The target is a bacterial Roadblock/LAMTOR2 domain-containing protein: MIQDVNLIKEKFNKLMENDKTVESLILISKDGLPISSTLSMEEEEKIAALSASLVMLGERAIEDFKKGEFEEIFARGKEGYIFIYNISQNIALLGILNNEAKLGLIRLEFKNLVNDLKQIVGNL

The starting design is a 78-residue minibinder: MTQDERRELLRKILIFVKPLVQRLTREGYTFEEIRKIVLKSVKKKFITTAFKNNLLAAADRHHWQTQKQMAKEAKENN

Structure prediction before any mutation:
């Protein structure tokens, strides 16, 4: 449990070191619990709550429109991006990026991170 | 309180909230009623604005999932 949280944090830090357009990463349980993040304690609770709400709305929309399994949410603002990726039935990843992010590269980096997290989370 | 200790406290509270919301949903309470009950059931000293929003997101999810399960059960009994 605690070793898994630290391993997740290491994966987050490595991605952020290699790609400076990634400002923050957080792994949540979908009921709003932060599991691991690069955020302060107060910020992670706020962002975990927002992430859980977004994931639930995305899941409901995908189900209601009969589009299969929920996979991701992408939101584009003028100053950056938010990506949310499904990890498991109960776990999701959120990333916050600045507007310098190259979306093609980000999708590859996050695909690799998601695969790593699915392996770690399979033991949770 | 460390960040890890805070996460563990939140986890325990959310574990308690799940069966409460499931029961209230099956008893026919609306989500607005459930929101009020959930917020009253947690000690105020643990509730920040951010955690209040966490509690409500968890309650909304469990209410939704329980309603789906109830609908599935009604279809299977039909």
């Amino acid at each position: 449990m605690i070793q898994d949280v630290n391993l997740i944090k290491e994966k987050f830090n490595k991605l952020m070191e290699n790609d400076k357009t990634v400002e923050s990463l957080i792994l949540i349980s979908k009921d709003g619990l932060p599991i691991s993040s690069t955020l302060s304690m107060e910020e992670e609770e706020k962002i975990a709550a927002l992430s859980a709400s977004l994931v639930m709305l995305g899941e409901r929309a995908i189900e209601d429109f009969k589009k299969g399994e929920f996979e991701e949410i992408f939101a584009r603002g003028k100053e950056g991006y938010i990506f949310i990726y499904n990890i498991s039935q109960n776990i999701a990843l959120l990333g916050i990026l600045n507007n310098e992010a190259k979306l093609g590269l980000i999708r590859l980096e996050f695909k690799n991170l998601v695969n790593d997290l699915k392996q770690i989370v399979g033991n949770l | 309180m460390t960040q890890d200790e805070r996460r563990e406290l939140l986890r325990k509270i959310l574990i308690f909230v799940k069966p409460l919301v499931q029961r209230l949903t099956r008893e026919g309470y609306t989500f607005e009623e459930i929101r009020k009950i959930v917020l009253k059931s947690v000690k105020k000293k643990f509730i920040t604005t951010a955690f209040k929003n966490n509690l409500l997101a968890a309650a909304d999810r469990h209410h939704w999932q329980t309603q789906k399960q109830m609908a599935k059960e009604a279809k299977e009994n039909n």

The site combines hydrophobic residues (L33, M41, M56) with charged ones (K30, D31, E44, E45, E59, R60, E63). The binder's helix 1 lies near target L33, E44 and E45, while its helix 3 runs past the K30–G32 loop toward M56 and E63. Every structure and binding outcome here comes from computation rather than measurement. Each mutant is made from, and compared with, the best design so far, called the reference.

## L10F

Binder L10, in helix 1, rests against target E45. What does phenylalanine do here? The mutant scores about level with the reference, which stays. F10 meets target G32 and L33, but binder L14 loses its contact with L33, so gain and loss may cancel.

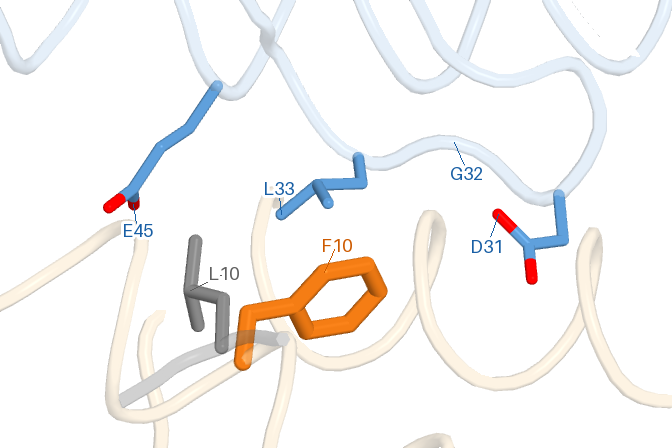
L10F, with the old side chain in gray, the new one in orange, and target D31, G32, L33 and E45 in blue. Only one of the repeated predictions is pictured each time, with dashes for its possible hydrogen bonds; the discussion ignores those that don't recur across predictions.

## D4S, R7I, L10A and A58I

Binder D4 has no stable partner, R7 forms a salt bridge with target E44, and L10 and A58 touch target E45 and D31, respectively. What if all four change? The result is a far poorer predicted binder. It cannot be placed reliably on the target, and this mutant alone cannot tell us which replacement is responsible.

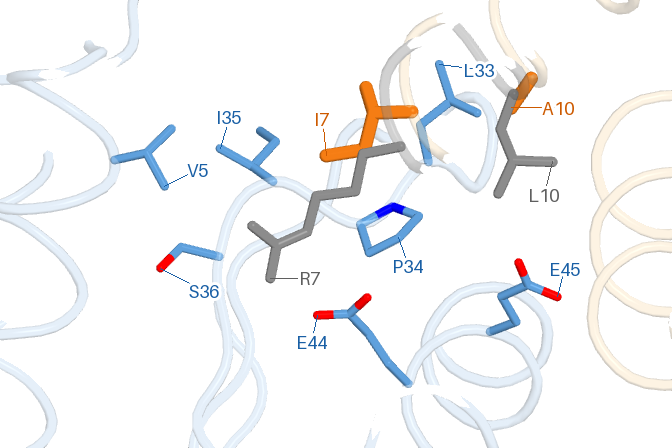
R7I and L10A near target L33, I35, E44 and E45.

## D4I, R7W, D60F and R61H

In helix 3, D60 and R61 both touch target M56, and R61 also pairs with target E59 beside K30. How does replacing them, the unengaged D4 and E44's partner R7 work out? The mutant scores far below the reference, with no dependable bound arrangement. Losing two salt bridges is a plausible cause.

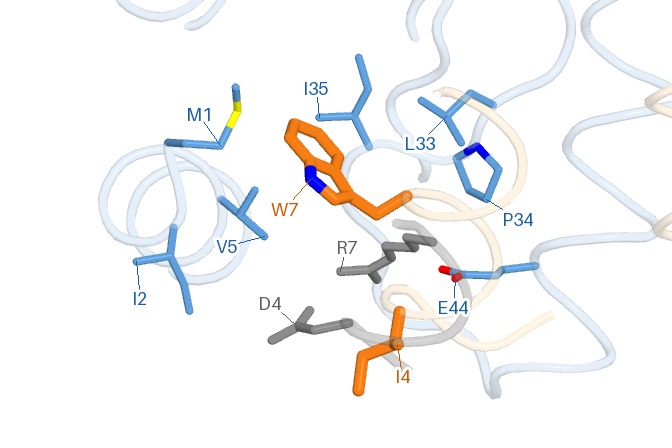
R7W and D4I, overlaid on the reference pose, near target V5, L33, I35 and E44.

## W64R

Binder W64, in helix 3, lies across target M56, E59 and R60. How does arginine compare? It makes a poorer predicted binder. R64 holds no lasting contact, and several contacts shift elsewhere. A broad ring probably covers this patch better than a flexible, charged chain.

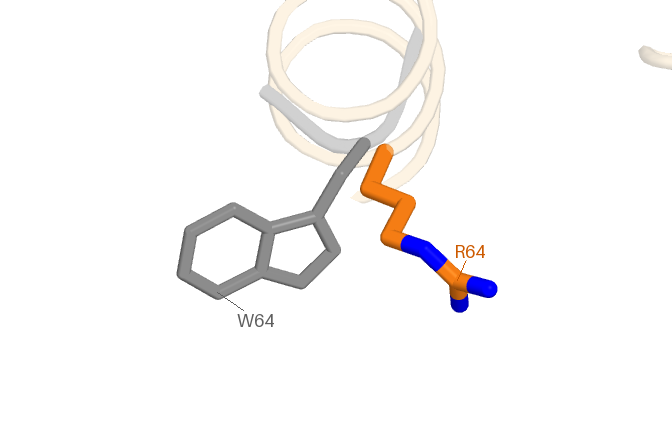
W64R, with the old binder overlaid on the new pose and no target residue close enough to draw.

## A58I

The small A58 of helix 3 sits against target D31. What comes of a larger side chain? This mutant lands far below the reference, although I58 touches both D31 and G32. The contacts do not explain the drop, though a branched hydrophobic group may crowd the loop or shield D31 from water.

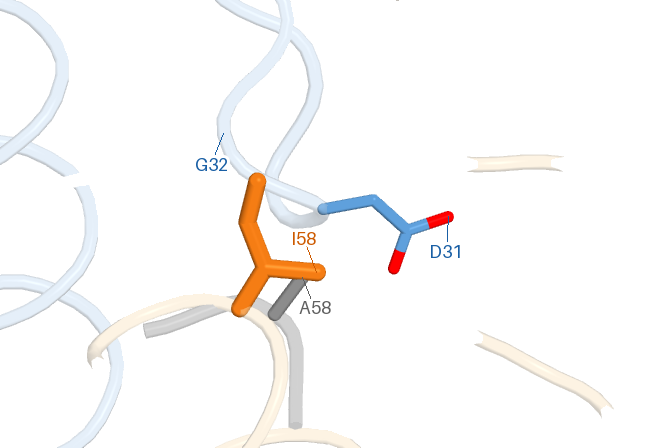
A58I beside target D31 and G32.

## D4T, R6I, R7M and F51Y

Binder R6 touches target M41 and pairs with E45, while R7 pairs with E44. What happens when they change along with the free D4 and loop residue F51, which grazes E45? Predicted binding is far poorer, and the binder's position becomes uncertain. Neutral side chains cannot pair with the two glutamates, which may contribute.

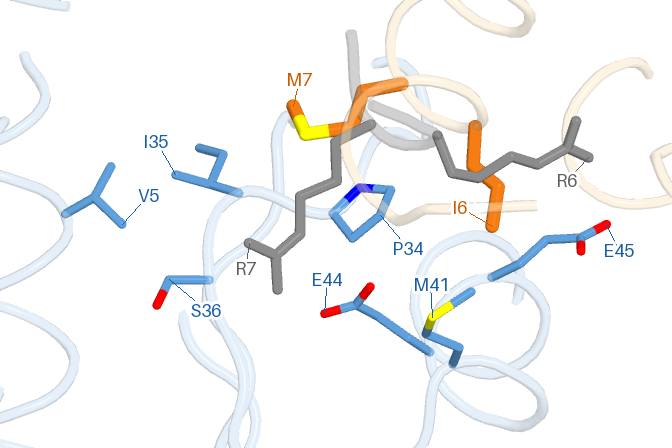
R7M and R6I near target M41, E44 and E45.

## R7I

What if only R7, the helix 1 partner of target E44, is replaced? The mutant scores far below the reference and has no reliable placement. The arginine's charge and reach likely anchor this helix, and their loss could account for the earlier mutants that replaced it.

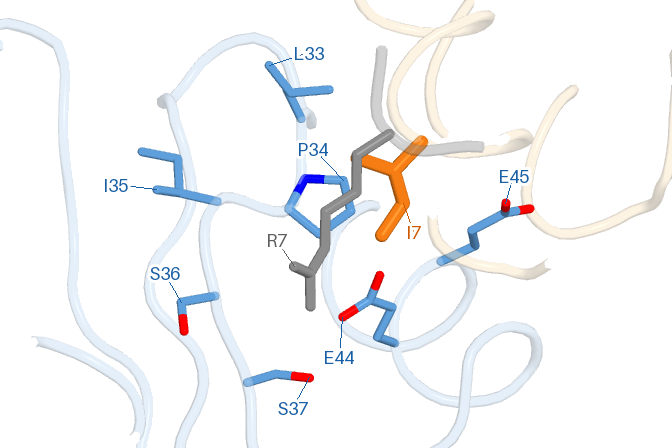
R7I, overlaid on the reference pose, near target I35, S36 and E44.

## R7S, L14M, F51W and A57T

Binder L14 touches target L33, F51 grazes E45, and A57 skims A49, A52 and S53. How do new side chains there combine with serine in place of R7 and its E44 salt bridge? They give a far poorer predicted binder, with no settled position. Losing R7 may be enough, leaving the other effects unknown.

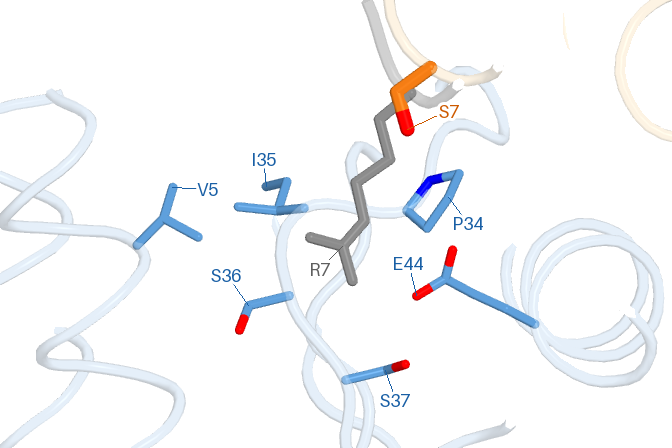
R7S near target I35, S36, S37 and E44.

## R6F, A58K, W64S and K68H

Binder R6 and K68 pair with target E45 and E63, A58 meets D31, and W64 covers the M56 patch. Where does replacing all four leave the design? It scores far below the reference, without a trustworthy bound structure. Removing two salt bridges and a large ring probably weakens both ends of the interface.

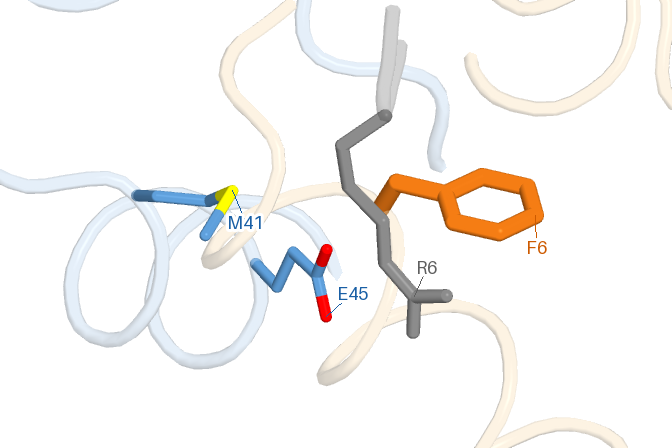
R6F, overlaid on the reference pose, beside target M41 and E45.

## R7H, L10K, L14V and R61D

The binder's R7 and R61 pair with target E44 and E59, and its two leucines touch E45 and L33. What does this redistribution of charge do? The mutant is a far poorer predicted binder, and its placement is unclear. R7 is again a suspect, though nothing here isolates it.

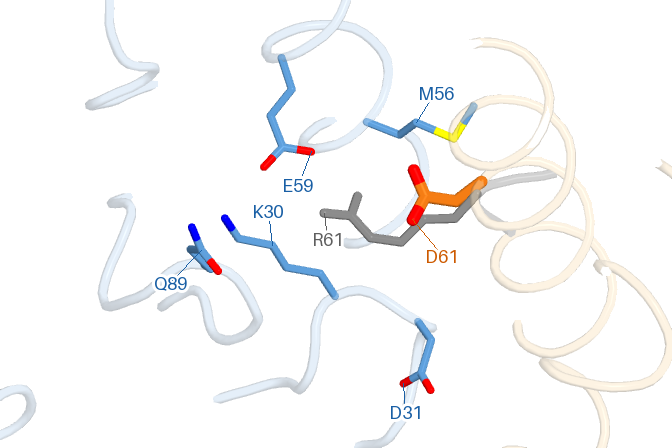
R61D, overlaid on the reference pose, near target K30, D31, M56 and E59.

## R7E, L10P, L14V and R61Y

How does another set fare at those positions, which face target E44, E45, L33 and E59? It scores far below the reference, and no convincing complex emerges. Binder E7 may repel target E44, and proline may disrupt helix 1, but the four effects cannot be separated.

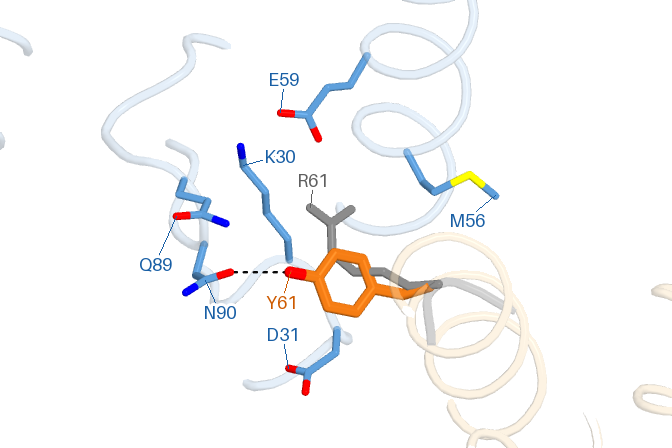
R61Y near target K30, D31, E59 and N90.

## D60K

Binder D60 leans on target M56 from helix 3. Does reversing its charge matter? Predicted binding is essentially unchanged, and the reference stays. K60 still touches M56, suggesting that this contact depends little on charge.

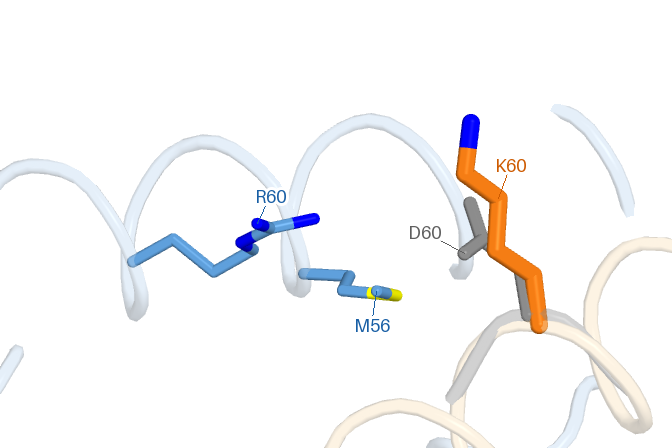
D60K beside target M56 and R60.

## R61Y

Binder R61 touches target M56 and pairs with E59, while lying against the positively charged K30. What does tyrosine do by itself? The mutant scores far above the reference and takes its place.

Y61 rests against target K30 and D31 and hydrogen-bonds to N90. Elsewhere, binder L10 shifts from target E45 to L33, and binder F51 takes over from A50 against E45. The neutral ring probably relieves repulsion from K30 while its hydroxyl finds a partner, outweighing the lost salt bridge. In the earlier combination, the other replacements evidently masked this benefit.

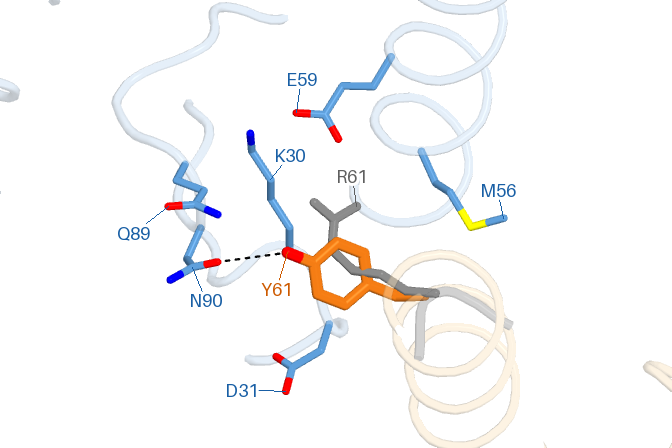
R61Y among target K30, D31, M56, E59 and N90.

## Q3R, K52P, N53E and W64Y

In helix 1, Q3 hydrogen-bonds to target E44 and the L39 backbone. In helix 3, K52 has no stable partner, N53 grazes target A49, and W64 covers M56, E59, R60 and E63. What do these four replacements bring? The mutant is a better predicted binder and becomes the reference, carrying Y61 with it.

R3 keeps the backbone bond and forms a salt bridge with E44. Y64 still covers M56 and R60 and hydrogen-bonds to E63. Binder P52 and E53 make little or no contact. The new polar interactions plausibly help, but no single replacement can take the credit.

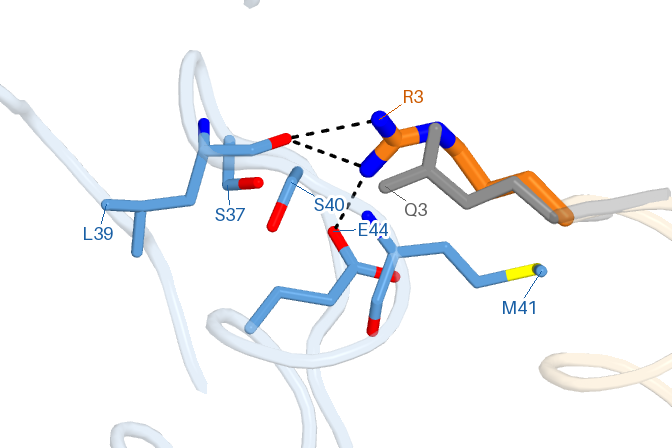
Q3R near target L39, M41 and E44.

## E53D

Binder E53 only brushes target K46 and A49. What if it is shortened by one carbon? The two designs score about alike, so E53 stays. D53 brushes just A49, consistent with a peripheral position.

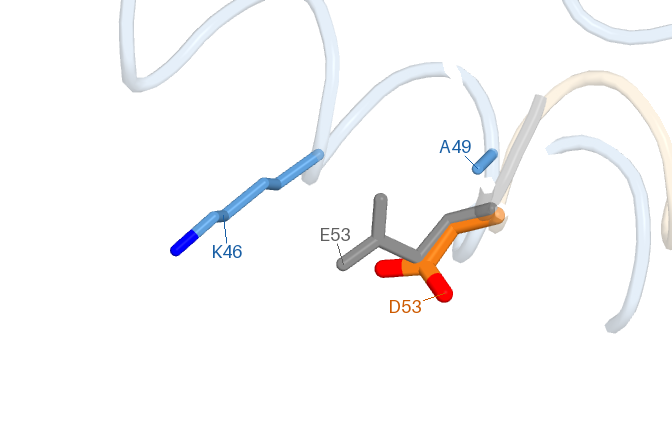
E53D beside target K46 and A49.

## L10H, L14I, F51V and Y64R

Both binder leucines now meet target L33, F51 lies against E45, and Y64 engages M56, R60 and E63. How does the design respond to changing them together? It falls far below the reference, with no reliable bound position. Hydrophobic packing probably suffers in several places, and arginine at 64 has already scored lower in the starting design.

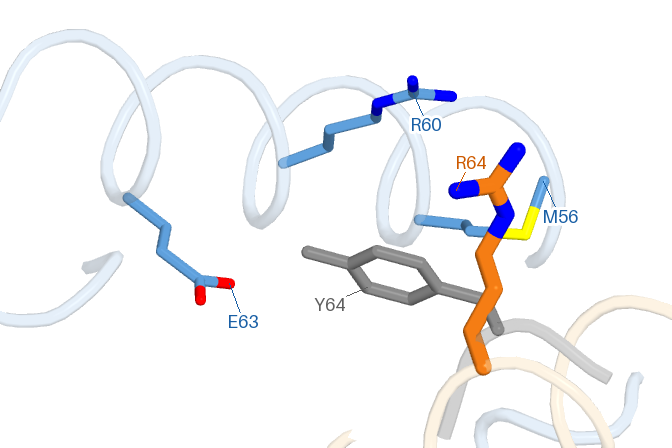
Y64R near target M56, R60 and E63.

## A57K

In helix 3, A57 lightly touches target D31, A49, A52 and S53. What does a long lysine make of that space? It yields a poorer predicted binder. K57 presses against A49 and hydrogen-bonds to S53, but binder Y61 loses its bond to target N90. The added bulk may nudge the helix away from a more useful contact.

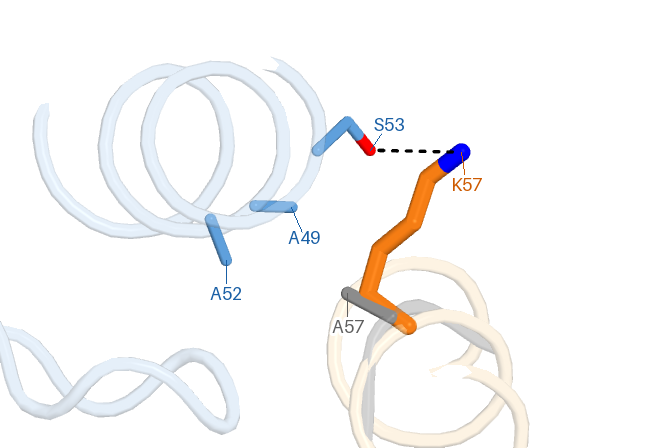
A57K beside target A49, A52 and S53.

## L10F in the current reference

Binder L10 now rests on target L33 instead of E45. How does phenylalanine fare in this setting? This time it scores below the reference. F10 again reaches target G32 and L33 while binder L14 loses L33. With leucine already making that contact, the trade probably offers less.

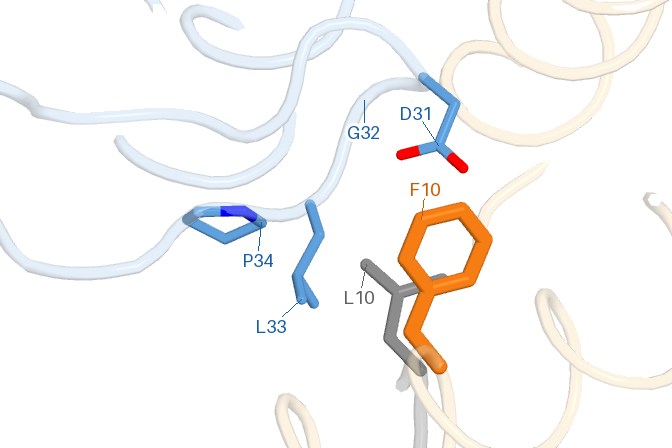
L10F near target D31, G32, L33 and P34.

## What this target wants

The best design carries Q3R, K52P, N53E, R61Y and W64Y, scores far above the start and has a confidently predicted interface: MTRDERRELLRKILIFVKPLVQRLTREGYTFEEIRKIVLKSVKKKFITTAFPENLLAAADYHHYQTQKQMAKEAKENN

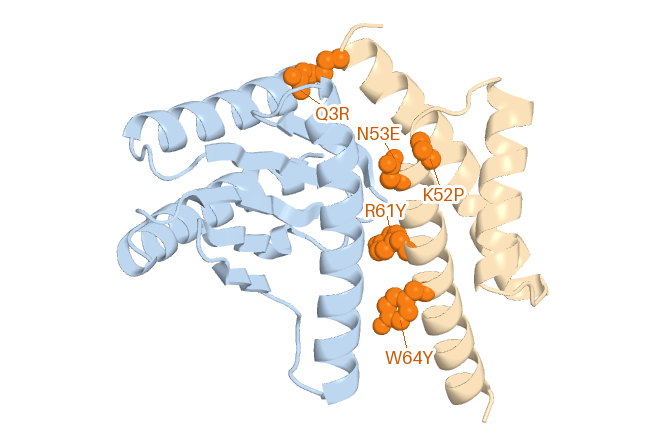
The final complex, with the target in pale blue, the binder in pale orange and the side chains that differ from the start as orange spheres.

On binder helix 1, the predictions favor arginines facing target E44 and E45. The evidence is strongest for R7, since R3 and R6 are tested only in combinations. Leucines at 10 and 14 share the hydrophobic target L33.

On helix 3, they favor tyrosine at 61, beside target K30 and within reach of N90, and an aromatic ring at 64 over target M56 and R60. Binder N54, H62 and K68 add modelled polar contacts, while positions 53 and 60 tolerate the single replacements tried.

The predictions argue against removing R7, putting arginine at 64, or enlarging L10 once it sits on target L33. They also favor keeping binder positions 57 and 58 small, because the larger side chains tried there add contacts yet make poorer predicted binders.